Interviewer: What is the target?

Designer: A DUF559 domain-containing protein from Mesorhizobium, possibly just one domain of it. The binder is a nanobody.

Interviewer: And the site?

Designer: A largely hydrophobic patch where helices, strands and loops meet. All structures and binding outcomes here are computed, not measured.

Interviewer: The target sequence is: MDLHIYPQHPVGKYRLDFAIPDKRIAIELDGHEYHKTKYQRTNDAKRDRWLYGQGWTVLRFTGTEIHQDLDRCLDEICTLVGVGRLNRPQK

The starting nanobody, numbered sequentially along its chain, is: QVQLVESGGGLVQAGGSLKVSCAASGRTFFLYTMAWFRQAPGKEREFVSGIDTSGSTYYADSVKGRFTISRDNTKNTVSLQMDSLKPEDTAVYYCAAASIFGRDIPDEDEYRYWGQGTQVTVSS

Folding the sequences together gives this model.
């Protein structure tokens, strides 16, 4: 499967950190998790719900987990999009 | 963790062509920007060409129009077709990988994984 990931992808009024448009998957790096206010959390939740209503799946990673376990984060993306399990999921 | 192995280096006459390839391990390949760097004796390693996860390509000015980078996410390979080779292209060529979680065009220090290199020698 030859998938493409596009940085800074626009959807409506939002700009996704990364997108796989063919799968309608958004990949978000939450660089503000450590310092988020209530206002910022509410806006993130509204954004995620709007994207869901438009048929997008949002996969959100923290900066901490990217720094500490990048390979696992990338592997989770592969699992979501089905890379390495192209025909059926395995248990 | 991604392991990178270059191949295809060799000796070629000036004006000739050569293709170097890089094989990558693992299923996460499509999540990496891939690049070629080169290092000639006595010089600093320099960027040659890159290809990001969307397929956009980038070239150093010294190789534009002569080199073509490509990738195949199903075979986990990145290739560099080198045409109109010059003696100054003589170097060890390295394949390198940087994840999507860095800059759009990664700096050299953002490439986390590197191959061992393949020698390209262009004779007069």
């Amino acid at each position: 499967m030859d998938l493409h990931i596009y940085p800074q992808h626009p959807v409506g009024k939002y700009r996704l950190d990364f997108a796989i448009p063919d799968k309608r998957i958004a990949i978000e790096l939450d660089g503000h998790e450590y310092h988020k206010t209530k206002y910022q959390r509410t806006n993130d939740a509204k954004r995620d719900r709007w994207l869901y209503g438009q048929g997008w799946t949002v996969l959100r990673f923290t900066g901490t987990e990217i720094h500490q376990d990048l390979d696992r984060c990338l592997d989770e993306i592969c699992t979501l999009v089905g890379v390495g399990r192209l025909n059926r999921p395995q248990k | 963790q991604v392991q990178l192995v270059e191949s295809g280096g060799g000796l070629v006459q000036a004006g000739g062509s050569l293709k170097v390839s890089c094989a990558a391990s693992g299923r996460t390949f499509f999540l990496y920007t891939m690049a070629w760097f080169r290092q000639a004796p006595g010089k600093e390693r320099e960027f040659v060409s890159g290809i990001d996860t969307s397929g956009s390509t980038y070239y150093a000015d010294s190789v534009k129009g002569r080199f073509t980078i490509s990738r195949d996410n199903t075979k986990n390979t990145v290739s560099l077709q080198m045409d109109s080779l010059k003696p100054e292209d003589t170097a060890v060529y390295y394949c390198a990988a940087a994840s999507i979680f860095g800059r759009d065009i990664p700096d050299e220090d953002e490439y986390r994984y590197w191959g061992q290199g393949t020698q390209v020698t262009v004779s007069s």

Binder Y113, in CDR3, hydrogen-bonds to target D71. Is Y113E predicted to bind more tightly than this parent sequence?

Designer: No, about as tightly. Glutamate makes no steady contact, so that hydrogen bond appears dispensable.

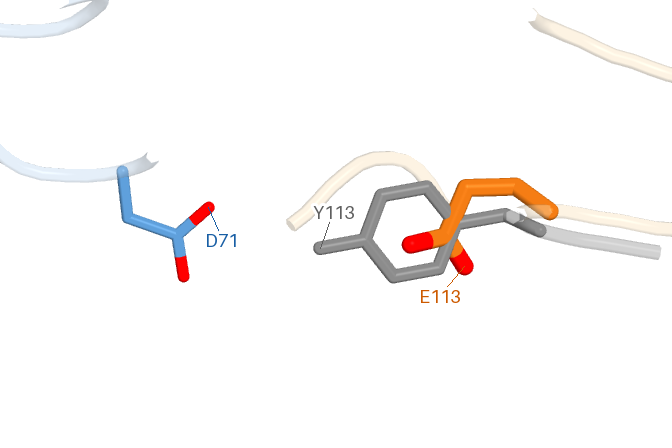
Y113E near target D71, with the old side chain gray, the new one orange and target residues blue. In every panel, a dashed line is a polar contact in that particular model; some don't hold up in repeat predictions, and the text doesn't count them.

Interviewer: Binder S54, in CDR2, pairs backbones with target I5 and touches Y6. Is S54F expected to increase affinity?

Designer: No, a large decrease is expected. No reliable binding pose emerges, perhaps because the ring crowds the closely paired backbones.

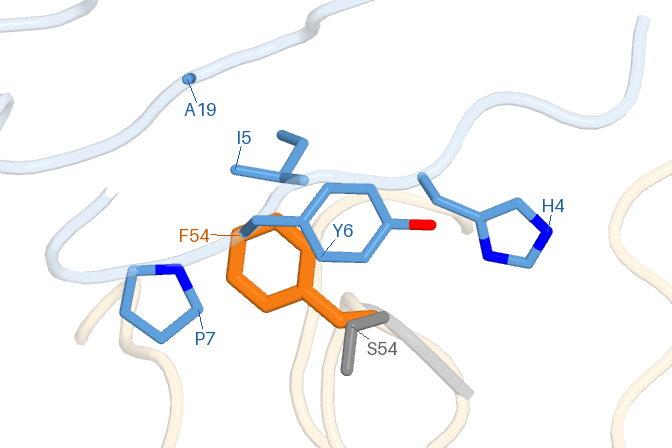
S54F overlaid on the parent pose, near target I5, Y6 and P7.

Interviewer: Neighboring T53 hydrogen-bonds to target H4 and I5 and rests against I5. Is T53M predicted to be beneficial, detrimental or neutral?

Designer: Strongly detrimental, leaving the placement uncertain. Methionine is longer and lacks the hydroxyl that probably bonds to the target backbone.

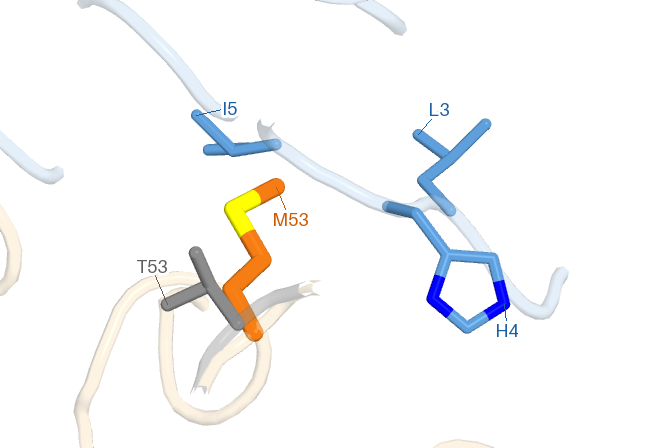
T53M overlaid on the parent pose, near target L3, H4 and I5.

Interviewer: Binder R27, in CDR1, forms a salt bridge with target D75 and contacts C78, T79 and V83. G102, in CDR3, has no steady partner. Does R27E with G102Y strengthen predicted binding?

Designer: No, it gets much weaker, with no dependable pose. Either the charge reversal or the added bulk could contribute.

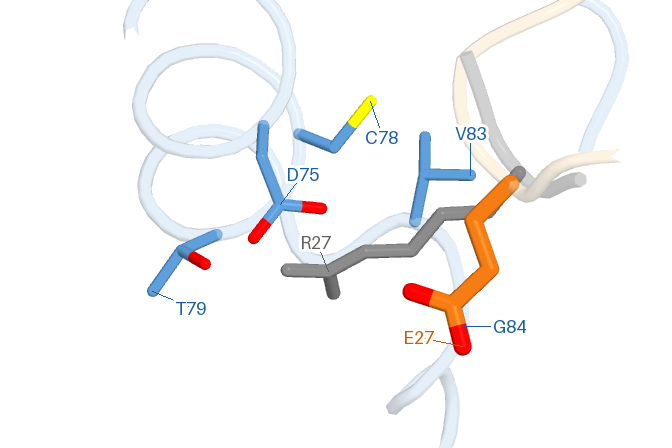
R27E overlaid on the parent pose, near target D75, C78 and T79.

Interviewer: Binder F30, in CDR1, lies against target L3, C78 and V83, and S99, in CDR3, against L70. Do R27K, F30I and S99W together help or hurt the prediction?

Designer: They hurt badly, and the mutant has no convincing pose. Lysine keeps the charge, but all three side chains change shape, so the cause is unclear.

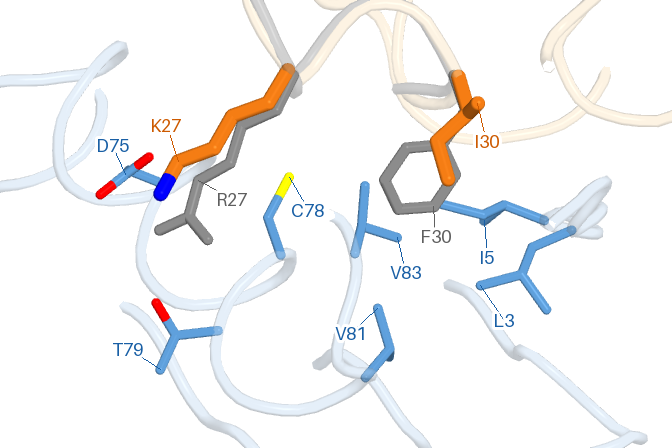
R27K and F30I overlaid on the parent pose, near target L3, D75 and C78.

Interviewer: Binder G55, in CDR2, grazes target H4, while I100, in CDR3, meets I5 and F18. I need predicted binding at least as good as the parent sequence's. Does G55T with I100F clear that bar?

Designer: Yes, and surpasses it, becoming the parent sequence. T55 still only grazes H4, while F100 additionally reaches target I27, L74 and I77. The ring plausibly fills this hydrophobic pocket better, though the mutations aren't separated.

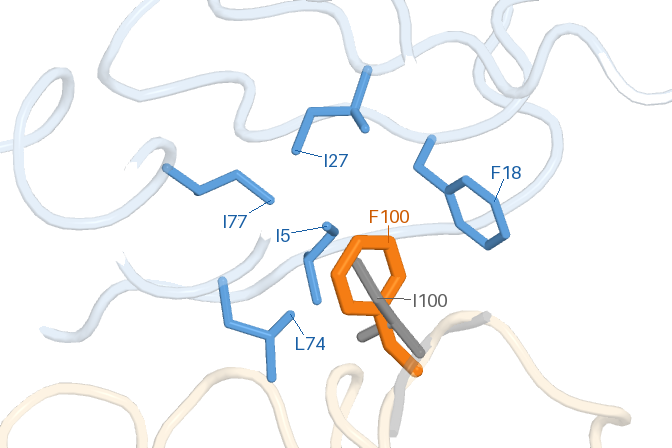
I100F among target I5, F18, I27, L74 and I77.

Interviewer: Binder S54 now touches target Y6, and R112, in CDR3, forms a salt bridge with target D71. Is S54R with R112E predicted to bind more tightly?

Designer: No, far less tightly, without a trustworthy pose. Arginine may crowd position 54, and glutamate may repel D71.

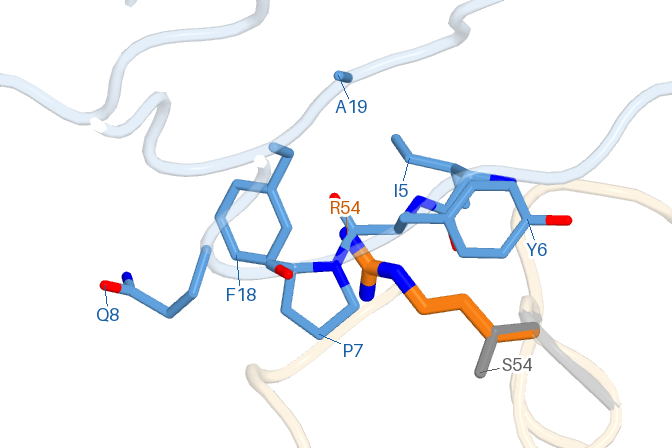
S54R overlaid on the parent pose, near target I5, Y6 and Q8.

Interviewer: Binder A98, in CDR3, has no steady target contact. Is A98K expected to increase affinity?

Designer: Yes, an increase is expected, and this becomes the parent sequence. Lysine makes no steady contact either. Binder S99 gains target L74 while F101 loses it, but the contacts don't explain the improvement.

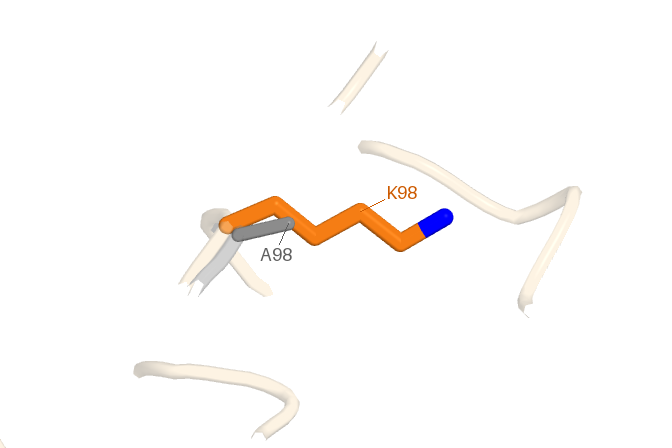
A98K, with no target residue close enough to be drawn.

Interviewer: Binder S99 touches target L70 and L74, and F101, in CDR3, sits among target F18, I27, I66 and L70. How would you label the predicted effect of S99N with F101L?

Designer: Detrimental. N99 keeps only L70, and L101 only F18 and I66. Leucine may be too small for this hydrophobic surface, though asparagine could share the blame.

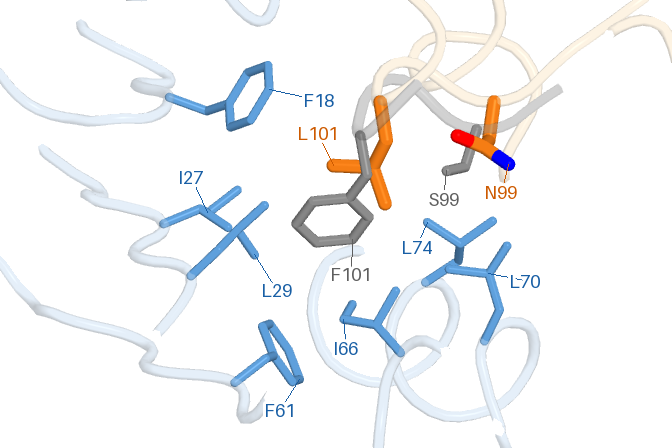
F101L and S99N near target F18, I66, L70 and L74.

Interviewer: Binder Y32, in CDR1, leans on target L74, and F100 fills its pocket. Does Y32V with F100L strengthen modelled binding?

Designer: No, it gets weaker. V32 loses contact, and L100 retains only target I5 and F18, as the original isoleucine did. That suggests the pocket prefers a ring, although both mutations remove one.

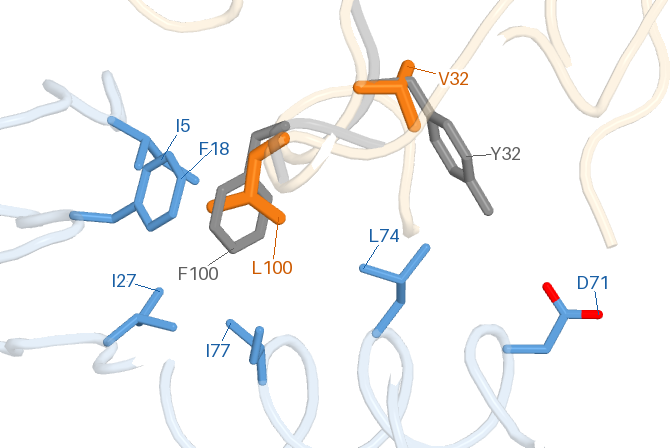
F100L and Y32V near target I5, F18, I27 and L74.

Interviewer: Binder T55 skims target H4, while S99 and F101 both touch L70. Do T55V, S99Y and F101N help or hurt predicted binding?

Designer: They hurt greatly. V55 settles against H4, but Y99 loses target L74, and N101 only brushes I5, P7 and F18. Binder T53's backbone pairing and R112's salt bridge also disappear. A small polar residue probably suits F101's greasy surroundings poorly.

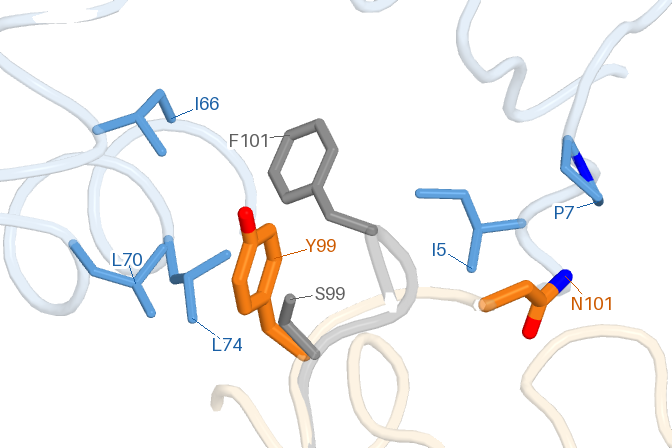
F101N and S99Y near target I5, P7 and L70, with the parent overlaid on the new pose.

Interviewer: Binder S54 touches target Y6, and F101 has its hydrophobic partners. Is S54T with F101R predicted at least to match the parent sequence?

Designer: No, it falls far short. T54 keeps Y6 and R101 reaches target F18, L29 and I66, but the same backbone pairing and salt bridge vanish. Placing a charge among hydrophobic residues is a likely cost.

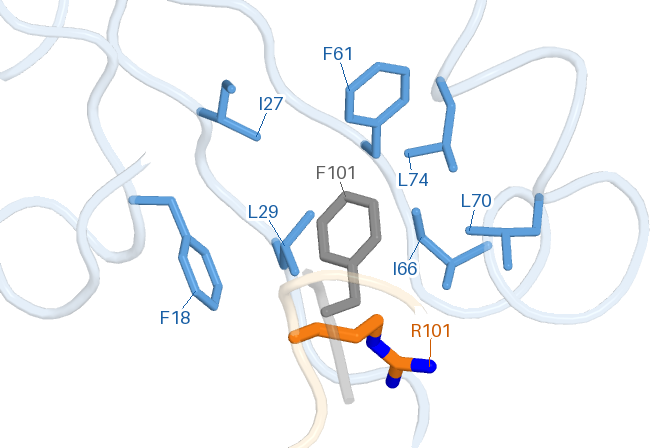
F101R near target F18, L29 and I66.

Interviewer: Binder F30 contacts target L3 and C78, S99 contacts L70 and L74, and R112 pairs with D71. Is the F30L, S99A, R112D mutant predicted to bind more tightly?

Designer: No, much less tightly. A99 keeps both partners, but L30 loses C78, and D112 gives up the salt bridge, merely skimming L70. Reduced packing and an acid near D71 may both matter.

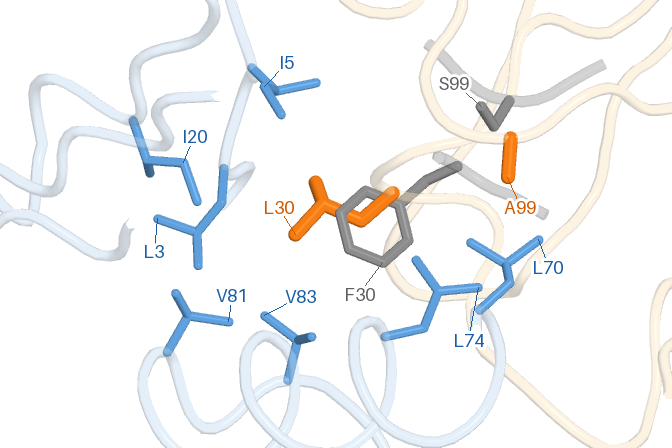
F30L and S99A near target L3, L70 and L74.

Interviewer: Binder R27 still contacts target D75, C78 and T79. Is R27E alone expected to increase affinity?

Designer: No, essentially no change is expected, so the parent sequence stays. Glutamate trades those contacts for a hydrogen bond to target G84's backbone. The D75 salt bridge seems unnecessary here.

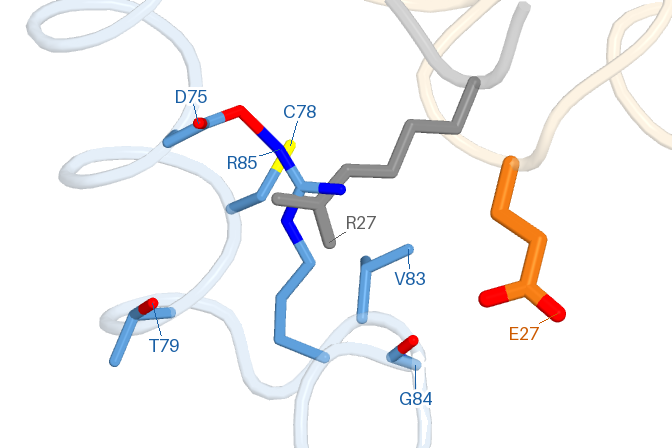
R27E near target D75, C78 and G84.

Interviewer: Back to binder S99, against target L70 and L74, and F101, against F18, I27, I66 and L70. Is S99R with F101S predicted to be beneficial, detrimental or neutral?

Designer: Severely detrimental. The binder shifts, R99 keeps only L70, and S101 has no steady contact. Removing the ring probably removes an anchor, though arginine may contribute.

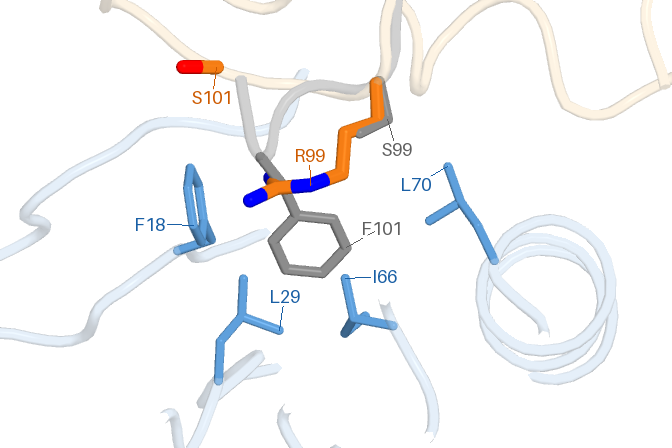
F101S and S99R near target F18, I66 and L70, with the parent overlaid on the new pose.

Interviewer: Binder R27 pairs with target D75, S54 touches Y6, and G102 has no steady partner. Do R27E, S54G and G102Y together strengthen predicted binding?

Designer: Yes, they strengthen it, giving a new parent sequence. E27 just grazes target V83 and G84, G54 pairs backbones with I5, and Y102 lies against I66. Since R27E alone is neutral, closer backbone pairing or the added ring may be responsible. Yet R27E with G102Y fares badly in the starting sequence, so context evidently matters.

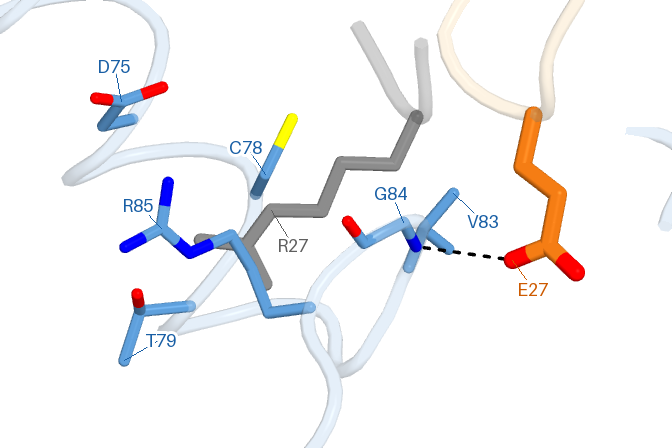
R27E near target D75, V83 and G84.

Interviewer: Binder T53 hydrogen-bonds to target H4 and I5, and T55 lightly touches H4. Do T53I and T55S help or hurt the prediction?

Designer: They hurt heavily, and no credible pose remains. Isoleucine, like methionine, lacks threonine's hydroxyl, a plausible explanation, though T55S isn't isolated.

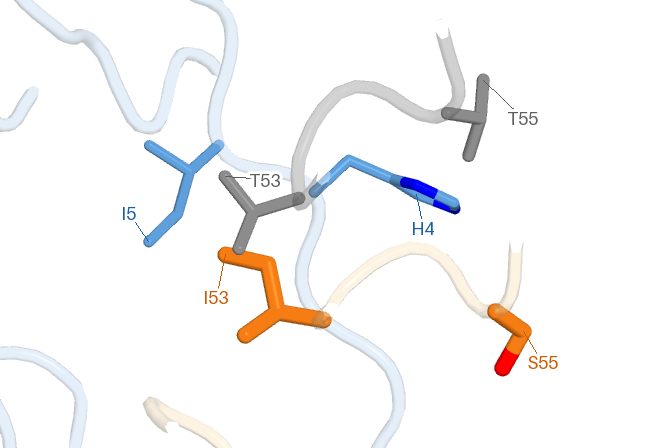
T53I and T55S overlaid on the parent pose, near target H4 and I5.

Interviewer: Which design is best overall?

Designer: The one carrying R27E, S54G, G55T, A98K, I100F and G102Y. It is predicted to bind far better than the start, with a confidently modelled interface.

Its sequence is: QVQLVESGGGLVQAGGSLKVSCAASGETFFLYTMAWFRQAPGKEREFVSGIDTGTSTYYADSVKGRFTISRDNTKNTVSLQMDSLKPEDTAVYYCAAKSFFYRDIPDEDEYRYWGQGTQVTVSS

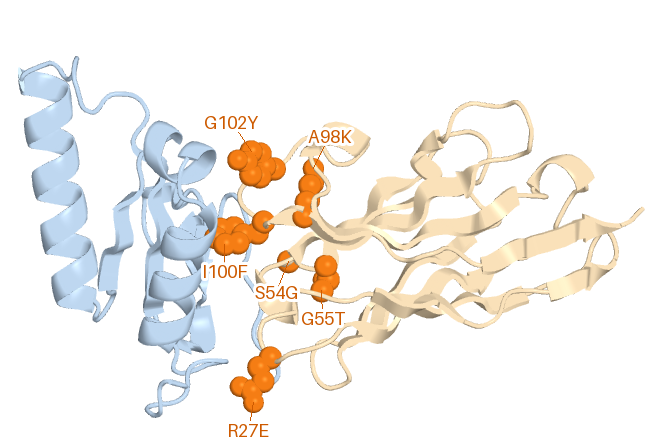
The final complex, target pale blue and binder pale orange, with side chains that differ from the start as orange spheres.

Interviewer: What does this target want from a binder?

Designer: The predictions favor aromatic rings in CDR3. Binder F100 fits among target I5, F18, I27, L74 and I77, while F101 spreads over the adjoining surface, including L29, F61, I66 and L70. Y102 adds contact with target I66. In CDR1, binder F30 and L31 extend the hydrophobic cover to target L3, C78 and V83.

They also favor CDR2 bonding to the target backbone at H4 and I5, with threonine at binder position 53 and glycine or serine at 54. Binder R112 is worth keeping opposite target D71, and K98 helps for unclear reasons. Binder positions 27 and 113 can tolerate glutamate.

The predictions disfavor bulk at binder position 54 and losing the hydroxyl at 53. Mutants that replace the rings at 30, 100 or 101, or put an acid at 112, also fare worse, although each carries other mutations too.